# Designing a nanobody against a surface-adhesin E family protein

The target is a surface-adhesin E family protein from an unclassified Sphingorhabdus, possibly a single domain of it.

Target sequence: MRTFLIFLACLPSTSLASSRAPQADWRIVNWSDDVLLYVDHNSIQKSKSLVAYSAKIVFLKDASLSEVISQTEVRCDTRMSRNLKVSGVSKAGRTTAERASRVWRSVEAGTNVEREMQSVCM

Starting nanobody, numbered sequentially like the target: QVQLVESGGGLVRTGGSLRLSCAASGSDISFIFMKWYRQAPGLQREWIATITYYGLKFYASSVEGRFTGSRENEETVYLYLNNLEPEDTAVYYCEVRLDNGSRTYWGQGTQVTVSS

In silico complex, binder last:
Amino acid sequence: MRTFLIFLACLPSTSLASSRAPQADWRIVNWSDDVLLYVDHNSIQKSKSLVAYSAKIVFLKDASLSEVISQTEVRCDTRMSRNLKVSGVSKAGRTTAERASRVWRSVEAGTNVEREMQSVCM
Amino acid sequence: QVQLVESGGGLVRTGGSLRLSCAASGSDISFIFMKWYRQAPGLQREWIATITYYGLKFYASSVEGRFTGSRENEETVYLYLNNLEPEDTAVYYCEVRLDNGSRTYWGQGTQVTVSS
Repeated sequence: MRTFLIFLACLPSTSLASSRAPQADWRIVNWSDDVLLYVDHNSIQKSKSLVAYSAKIVFLKDASLSEVISQTEVRCDTRMSRNLKVSGVSKAGRTTAERASRVWRSVEAGTNVEREMQSVCM
Repeated sequence: QVQLVESGGGLVRTGGSLRLSCAASGSDISFIFMKWYRQAPGLQREWIATITYYGLKFYASSVEGRFTGSRENEETVYLYLNNLEPEDTAVYYCEVRLDNGSRTYWGQGTQVTVSS
């Protein structure tokens, strides 16, 4: 039998700082029969009324698209949002990422971004 | 309610090109994505492209490199069909999903016919 010492495991403190920061904490902020919307609470960075965070849309019944993750900024005082970067995974497992336009747009009522803003602007 | 109109289909020769459009109306809520499907006679409907509100684009392997999607504005997307082959002959449909998690909507389709 080979000795694998994976663990030592108790490398406890070693990875403490790095593993916590990069590890996502996805919390749901909206849902339907077809879609789940999450915000990564470990990604939230606030500066005055500006909030940056990662959001994820999971498509439950879509035949082609599995999920989309965005890096998003909102201005809580003016209800404006923009995407900085977006990545997605198809049902076939193909990934792609693009820089978003980074254009500020008003947050419309009833949209997923409004639910994100309601969660992160508290 | 949401209405979708595809247009731009027609008859072209092998190697030719077409631009399809999908225009949505009837909603104040933005769309999360617009997708293109096609259905050839006697076959199942096949997904071919997805263009998200965020600008991401995904293609089926059967059309990647030949077809290109683009978003004109919040209500209209295009699908550029290049280097068309007879096997691309089909009715092309678009599907959209609103940014409130509601159901998807389909258009009536536009015919593309590629002759030898």

Every structure and effect described here is computed rather than measured.

## 1. Y54F + R97G + D99N

The starting binder, our first template, has no reliable pose from which to read contacts. Is changing Y54 in its CDR2, with R97 and D99 in CDR3, likely to hurt? Yes, predicted binding worsens. The variant has no reliable pose either, so contacts offer no explanation.

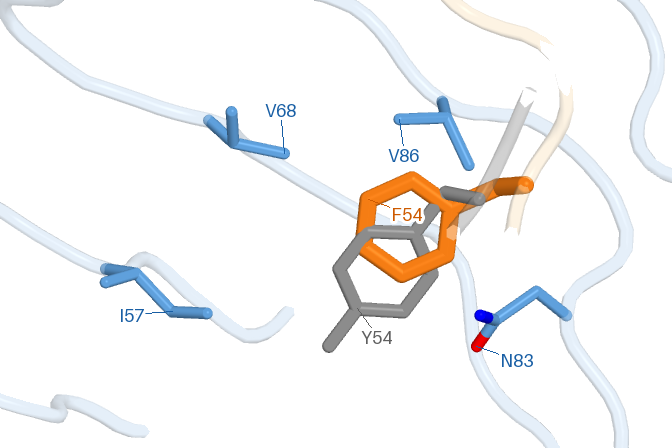
Y54F near target I57, V68, N83 and V86, with the old side chain gray, the new one orange and target residues blue. The close-ups each come from a single predicted structure, whose polar contacts are dashed; only those that persist from model to model count as bonds in the text.

## 2. F33K

How does trading the binder's aromatic F33, in CDR1, for a charged lysine change affinity? It probably lowers it. Placement remains uncertain, leaving the cause open.

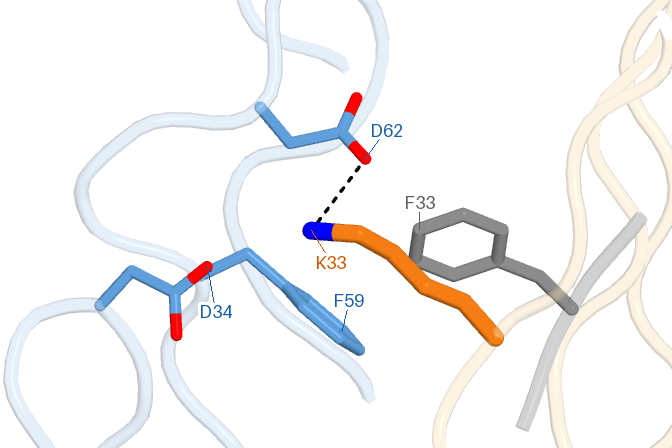
F33K near target D34, F59 and D62.

## 3. S30T + F33Y + S102Y

These mutations add a methyl and a hydroxyl to CDR1 and an aromatic ring to CDR3. Do they help or harm? They help predicted binding greatly, and this variant becomes the template.

A credible pose appears. Binder Y33 rests on target F59 and hydrogen-bonds to D62. Binder Y102 lies against target S32, V35 and N112, hydrogen-bonding to N30 and N112, while binder T30 makes no consistent contact. Tyrosine's combination of ring and hydroxyl plausibly suits both patches, though we cannot apportion the credit.

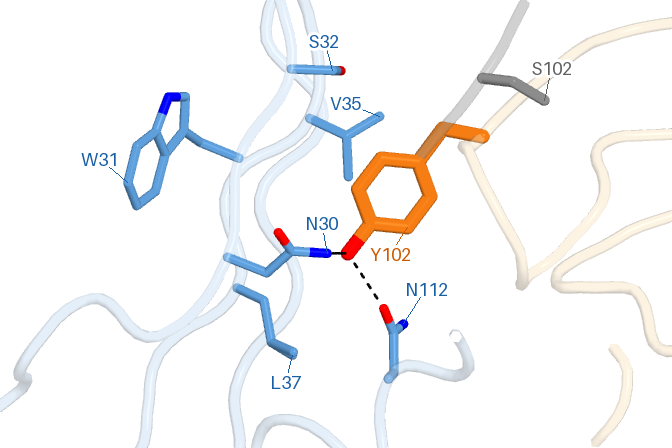
S102Y near target N30, W31, S32, V35 and N112.

## 4. I32V

Binder I32, in CDR1, leans on target F59. Should we expect removing one carbon to hurt? Yes, the predicted loss is large.

Valine still reaches F59, and binder D99 gains a hydrogen bond to target N112. However, binder L56 loses target T96, and binder Y102 loses its bond to target N30. The smaller side chain may shift how the whole nanobody sits.

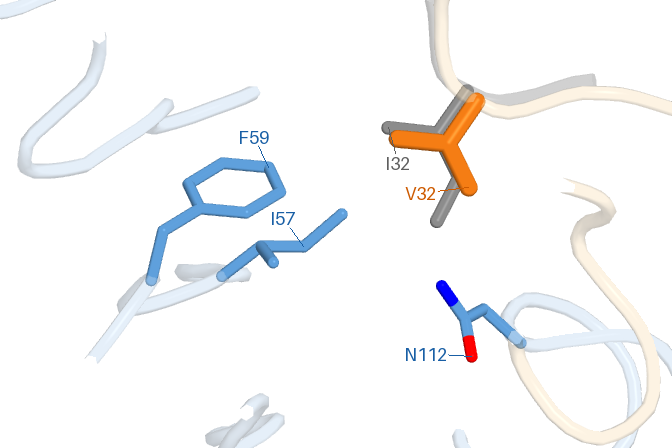
I32V near target I57, F59 and N112.

## 5. Y33I

Binder Y33 touches target F59 and bonds to D62. What does isoleucine here do to affinity? It probably lowers it sharply, and no dependable pose remains. Isoleucine is hydrophobic but has neither ring nor hydroxyl, suggesting that greasiness alone is insufficient.

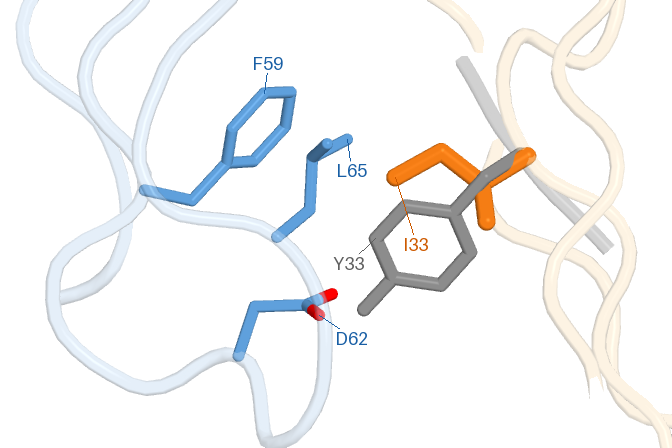
Y33I near target F59, D62 and L65.

## 6. Y33F + K35N + F58T

Alongside Y33, binder K35 forms a salt bridge with target D62 and a hydrogen bond to S64. Binder F58, in CDR2, covers target L65, G88, V89, S90 and T96. Does replacing all three help or harm? It harms predicted binding badly, leaving the pose uncertain. Both partners of D62 and a broad ring contact are removed together, so any of these losses could be responsible.

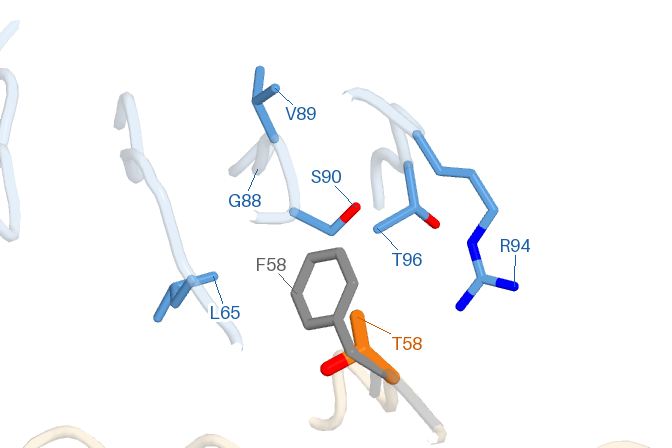
F58T, with the variant overlaid on the earlier pose, near target L65, G88, V89, S90 and T96.

## 7. N100G

Binder N100, in CDR3, sits against target G110. Is deleting its side chain likely to hurt? No, predicted binding improves, and G100 joins the template.

The glycine's backbone hydrogen-bonds to target N30, and binder Y102 now presses against N30 too. Glycine's flexibility may let the loop settle closer.

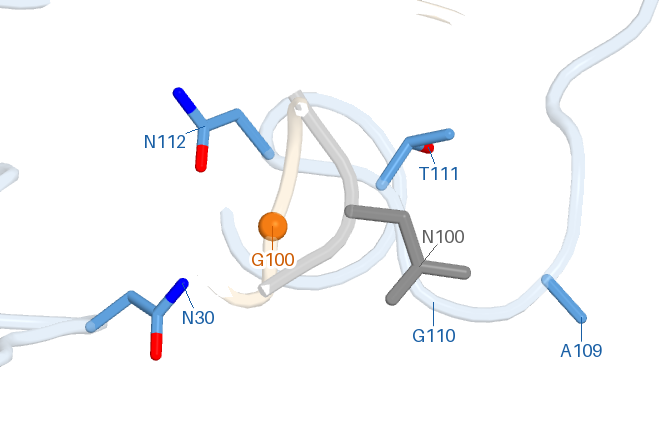
N100G near target N30, G110, T111 and N112.

## 8. R97L

Binder R97 makes a salt bridge with target D34 and touches V35. How does leucine change affinity? The prediction falls steeply, with no trustworthy pose. Leucine might suit V35, but it cannot pair with an aspartate, so the missing charge is the likely problem.

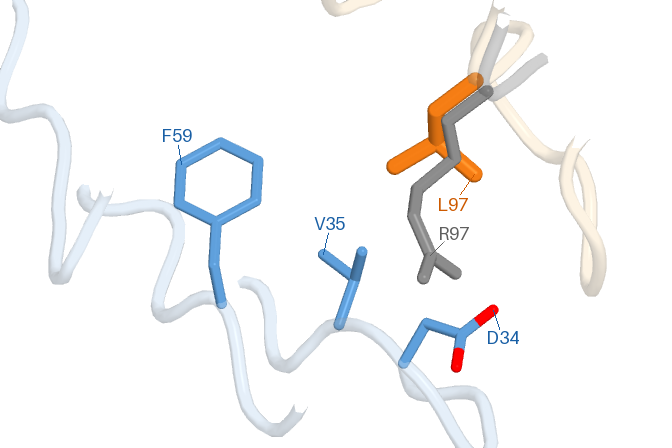
R97L near target D34, V35 and F59.

## 9. L56P + G100Y

Binder L56, in CDR2, nestles among target strand residues V68, V86, S87, T96, A97 and E98, while binder G100 bonds to target N30. Help or harm? The predicted harm is large.

Proline reaches only target G88, and tyrosine touches G110 without the N30 bond. Binder Y54, F58 and R97 also lose contact with target N83, T96 and V35, respectively. Either proline's rigidity or tyrosine's bulk could be distorting a loop.

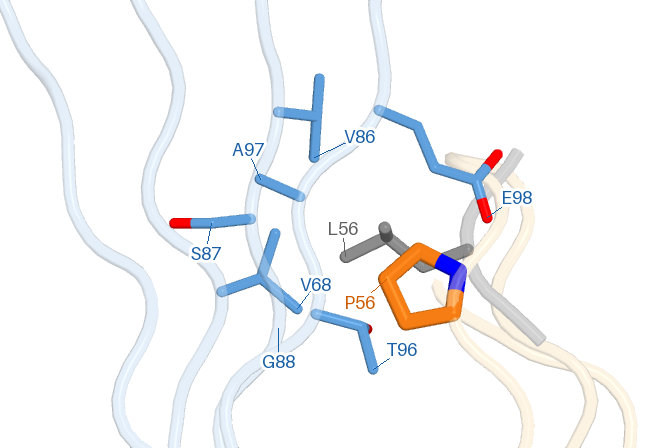
L56P near target V68, V86, G88, T96 and E98.

## 10. Y54L + R97S

Binder Y54 lies across target I57, V68, N83 and V86, and binder R97 pairs with target D34. Are these smaller residues likely to hurt? Yes, the model predicts much weaker binding and cannot settle on a pose. Losing arginine is suspect, given variant 8, although this pair does not isolate it.

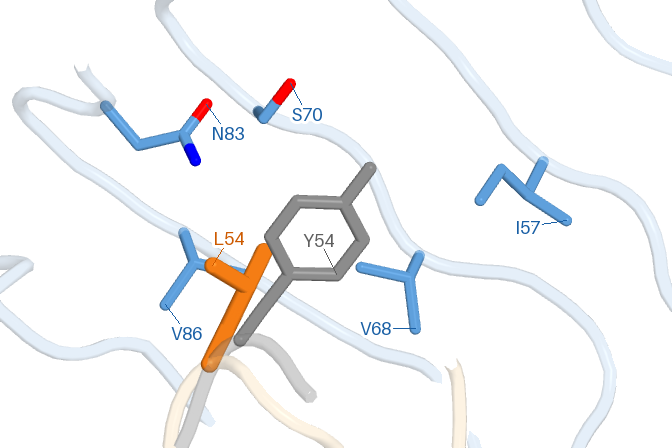
Y54L near target I57, V68, N83 and V86.

## 11. I32L + G101S + Y102S

Binder I32 touches target F59, and binder G101 grazes target G110. Binder Y102 spans target N30, W31, S32, V35 and N112. Where does affinity go? Probably far down.

Leucine keeps F59, but S101 has no lasting contact and S102 only brushes target D34. Binder R97 loses target V35, and G100 loses its N30 bond. New contacts from binder T52 to target L65, and binder Y53 to target R105, do not compensate. The missing ring is a plausible cause, though position 32 has also been sensitive.

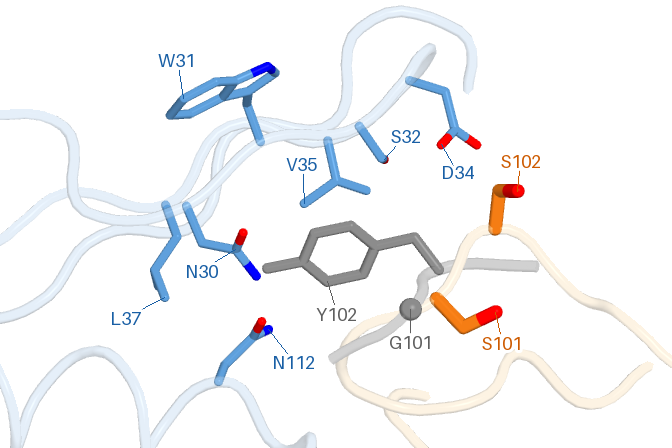
Y102S and G101S near target N30, W31, S32, D34, V35 and N112.

## 12. Y33L + L56V + Y59D

Binder Y33 engages target F59 and D62, and L56 sits on the target's strands. The binder's own Y59, in CDR2, has no regular contact. Does this trio help or harm? It is predicted to harm considerably.

Leucine retains target F59 but loses the D62 bond, valine reaches only target V86, and aspartate finds no steady partner. Binder E64 also loses its salt bridge to target R94. Reduced reach at 33 and 56 could explain the result.

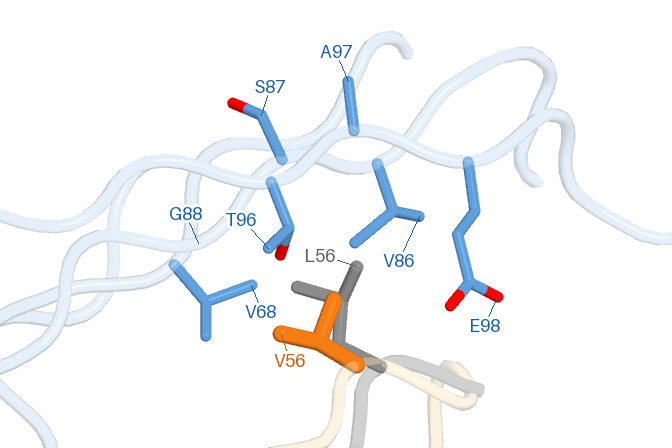
L56V near target V68, V86, S87, T96 and E98.

## 13. Y53R + Y54L + R97L

Binder Y53, in CDR2, has no stable contact, whereas Y54 covers the patch around target V86 and R97 pairs with target D34. Would these mutations hurt? Yes, predicted binding drops heavily and the pose becomes unreliable. R97L did that alone, so we learn little about its companions.

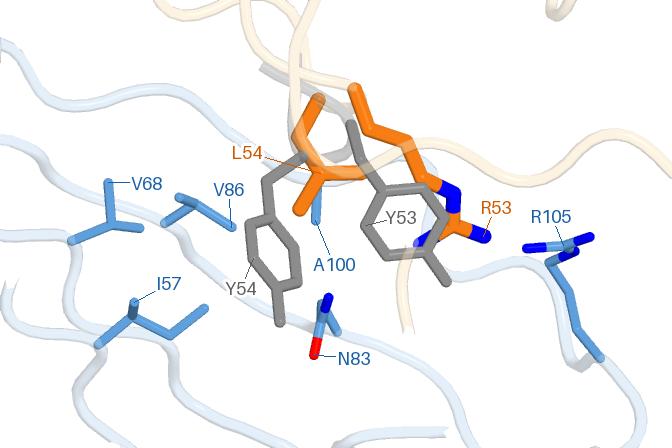
Y54L and Y53R near target V68, N83, V86 and R105.

## 14. Y54L

Binder Y54 contacts target I57, V68, N83 and V86. How does leucine alone change affinity? It probably leaves it about the same, and the template stays.

Leucine keeps N83 and V86, while binder T52 picks up target L65. The ring appears dispensable, which points to R97S as the main trouble in variant 10.

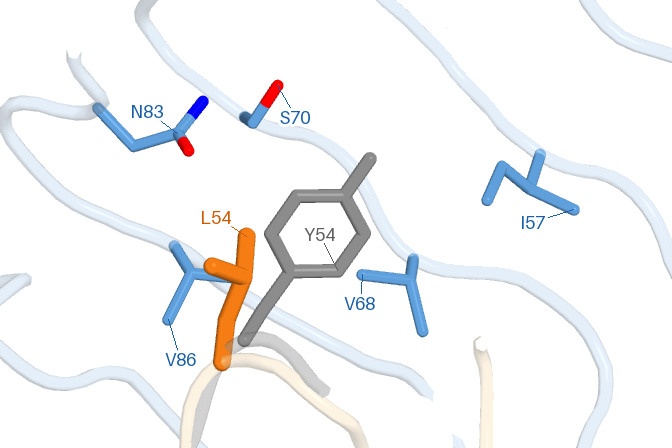
Y54L near target I57, V68, S70, N83 and V86.

## 15. Y53N + Y54L

Now the same replacement of binder Y54 comes with asparagine at Y53, which lacks a steady target partner. Help or harm? The pair helps predicted binding, and both mutations enter the template.

L54 again touches target N83 and V86, and N53 holds no consistent contact. Since Y54L alone was neutral, Y53N seems to supply the gain, at least beside leucine. The contacts do not show why.

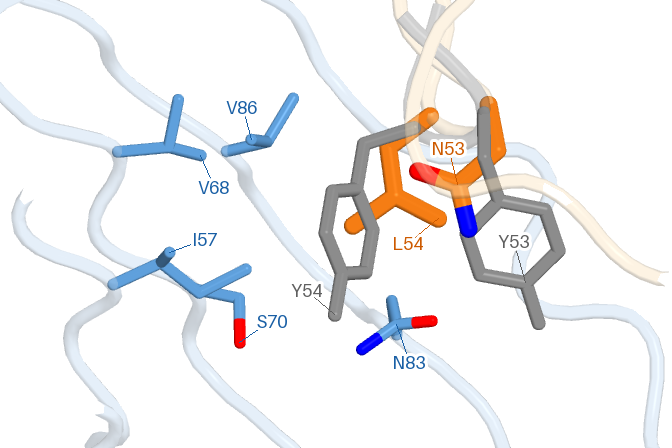
Y54L and Y53N near target I57, V68, N83 and V86.

## 16. F58Y

Binder F58 rests on target L65, G88, S90 and T96. Is one added hydroxyl likely to hurt? Yes, severely in the prediction, and no convincing pose survives. The site may lack room for the hydroxyl, or bury it without a partner.

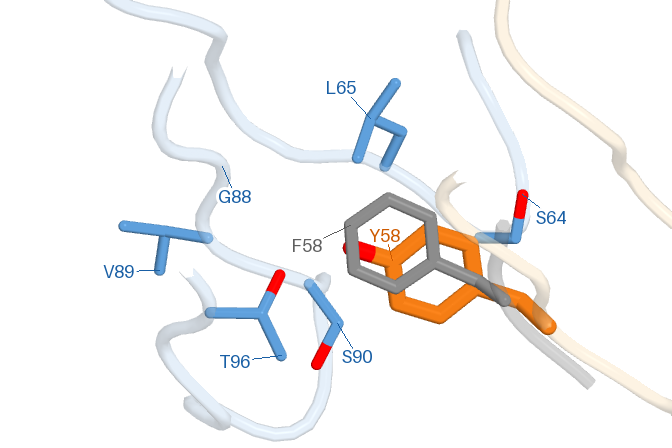
F58Y near target S64, L65, G88, S90 and T96.

## 17. D99T

Binder D99 lies against target T111 and N112, hydrogen-bonding to the backbone of N112, a helix residue. What does threonine do to affinity? It probably lowers it greatly, and the placement becomes uncertain. Aspartate's carboxylate accepts backbone hydrogen bonds well, and a neutral, branched threonine may be a poor substitute.

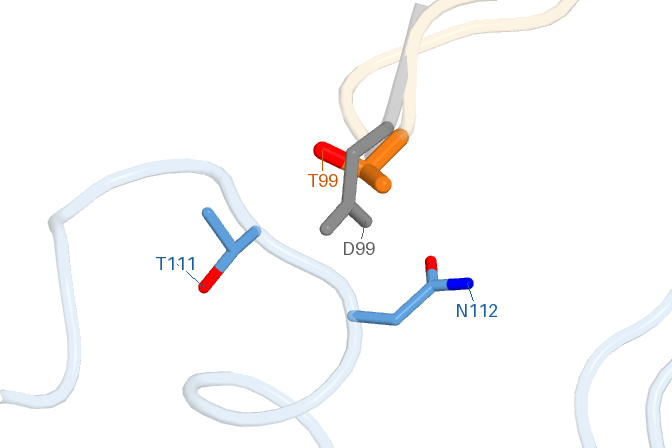
D99T, with the variant overlaid on the earlier pose, near target T111 and N112.

## What does this target want?

The best design is variant 15, carrying S30T + F33Y + Y53N + Y54L + N100G + S102Y. It has a confidently modelled interface and far better predicted binding than the start.

Final sequence: QVQLVESGGGLVRTGGSLRLSCAASGSDITFIYMKWYRQAPGLQREWIATITNLGLKFYASSVEGRFTGSRENEETVYLYLNNLEPEDTAVYYCEVRLDGGYRTYWGQGTQVTVSS

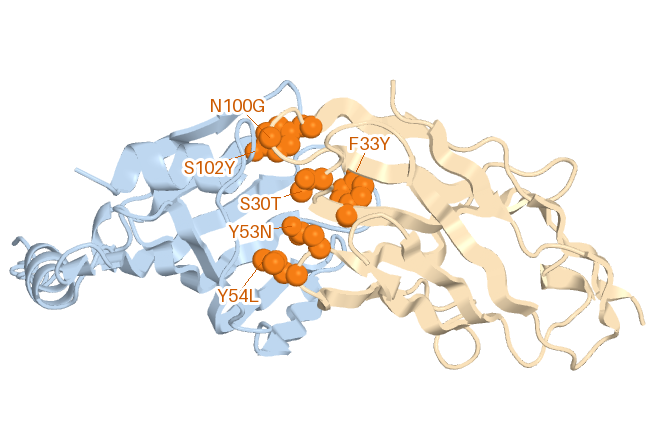
The final complex, with the target pale blue, the binder pale orange and side chains that differ from the start as orange spheres.

In CDR1, the predictions favor I32 and Y33 against target F59, with Y33 and K35 both addressing target D62. In CDR2, they favor hydrophobic L56 and F58 on the target's strands. Binder position 54 accepts tyrosine or leucine, and the leucine does best beside N53.

In CDR3, they favor a positive R97 for target D34, D99 for the backbone of target N112, a flexible G100, and Y102 bridging target N30 and N112. Binder W47 and T50 meet target S64, and framework E64 and E74 pair with target R94 and R105, but these binder positions were never varied.

The predictions argue against removing the charge at binder 97 or 99, putting an aliphatic residue at 33, shortening I32 or adding a hydroxyl to F58. Shrinking L56 or Y102 also looks risky, though those changes were only tried in combination.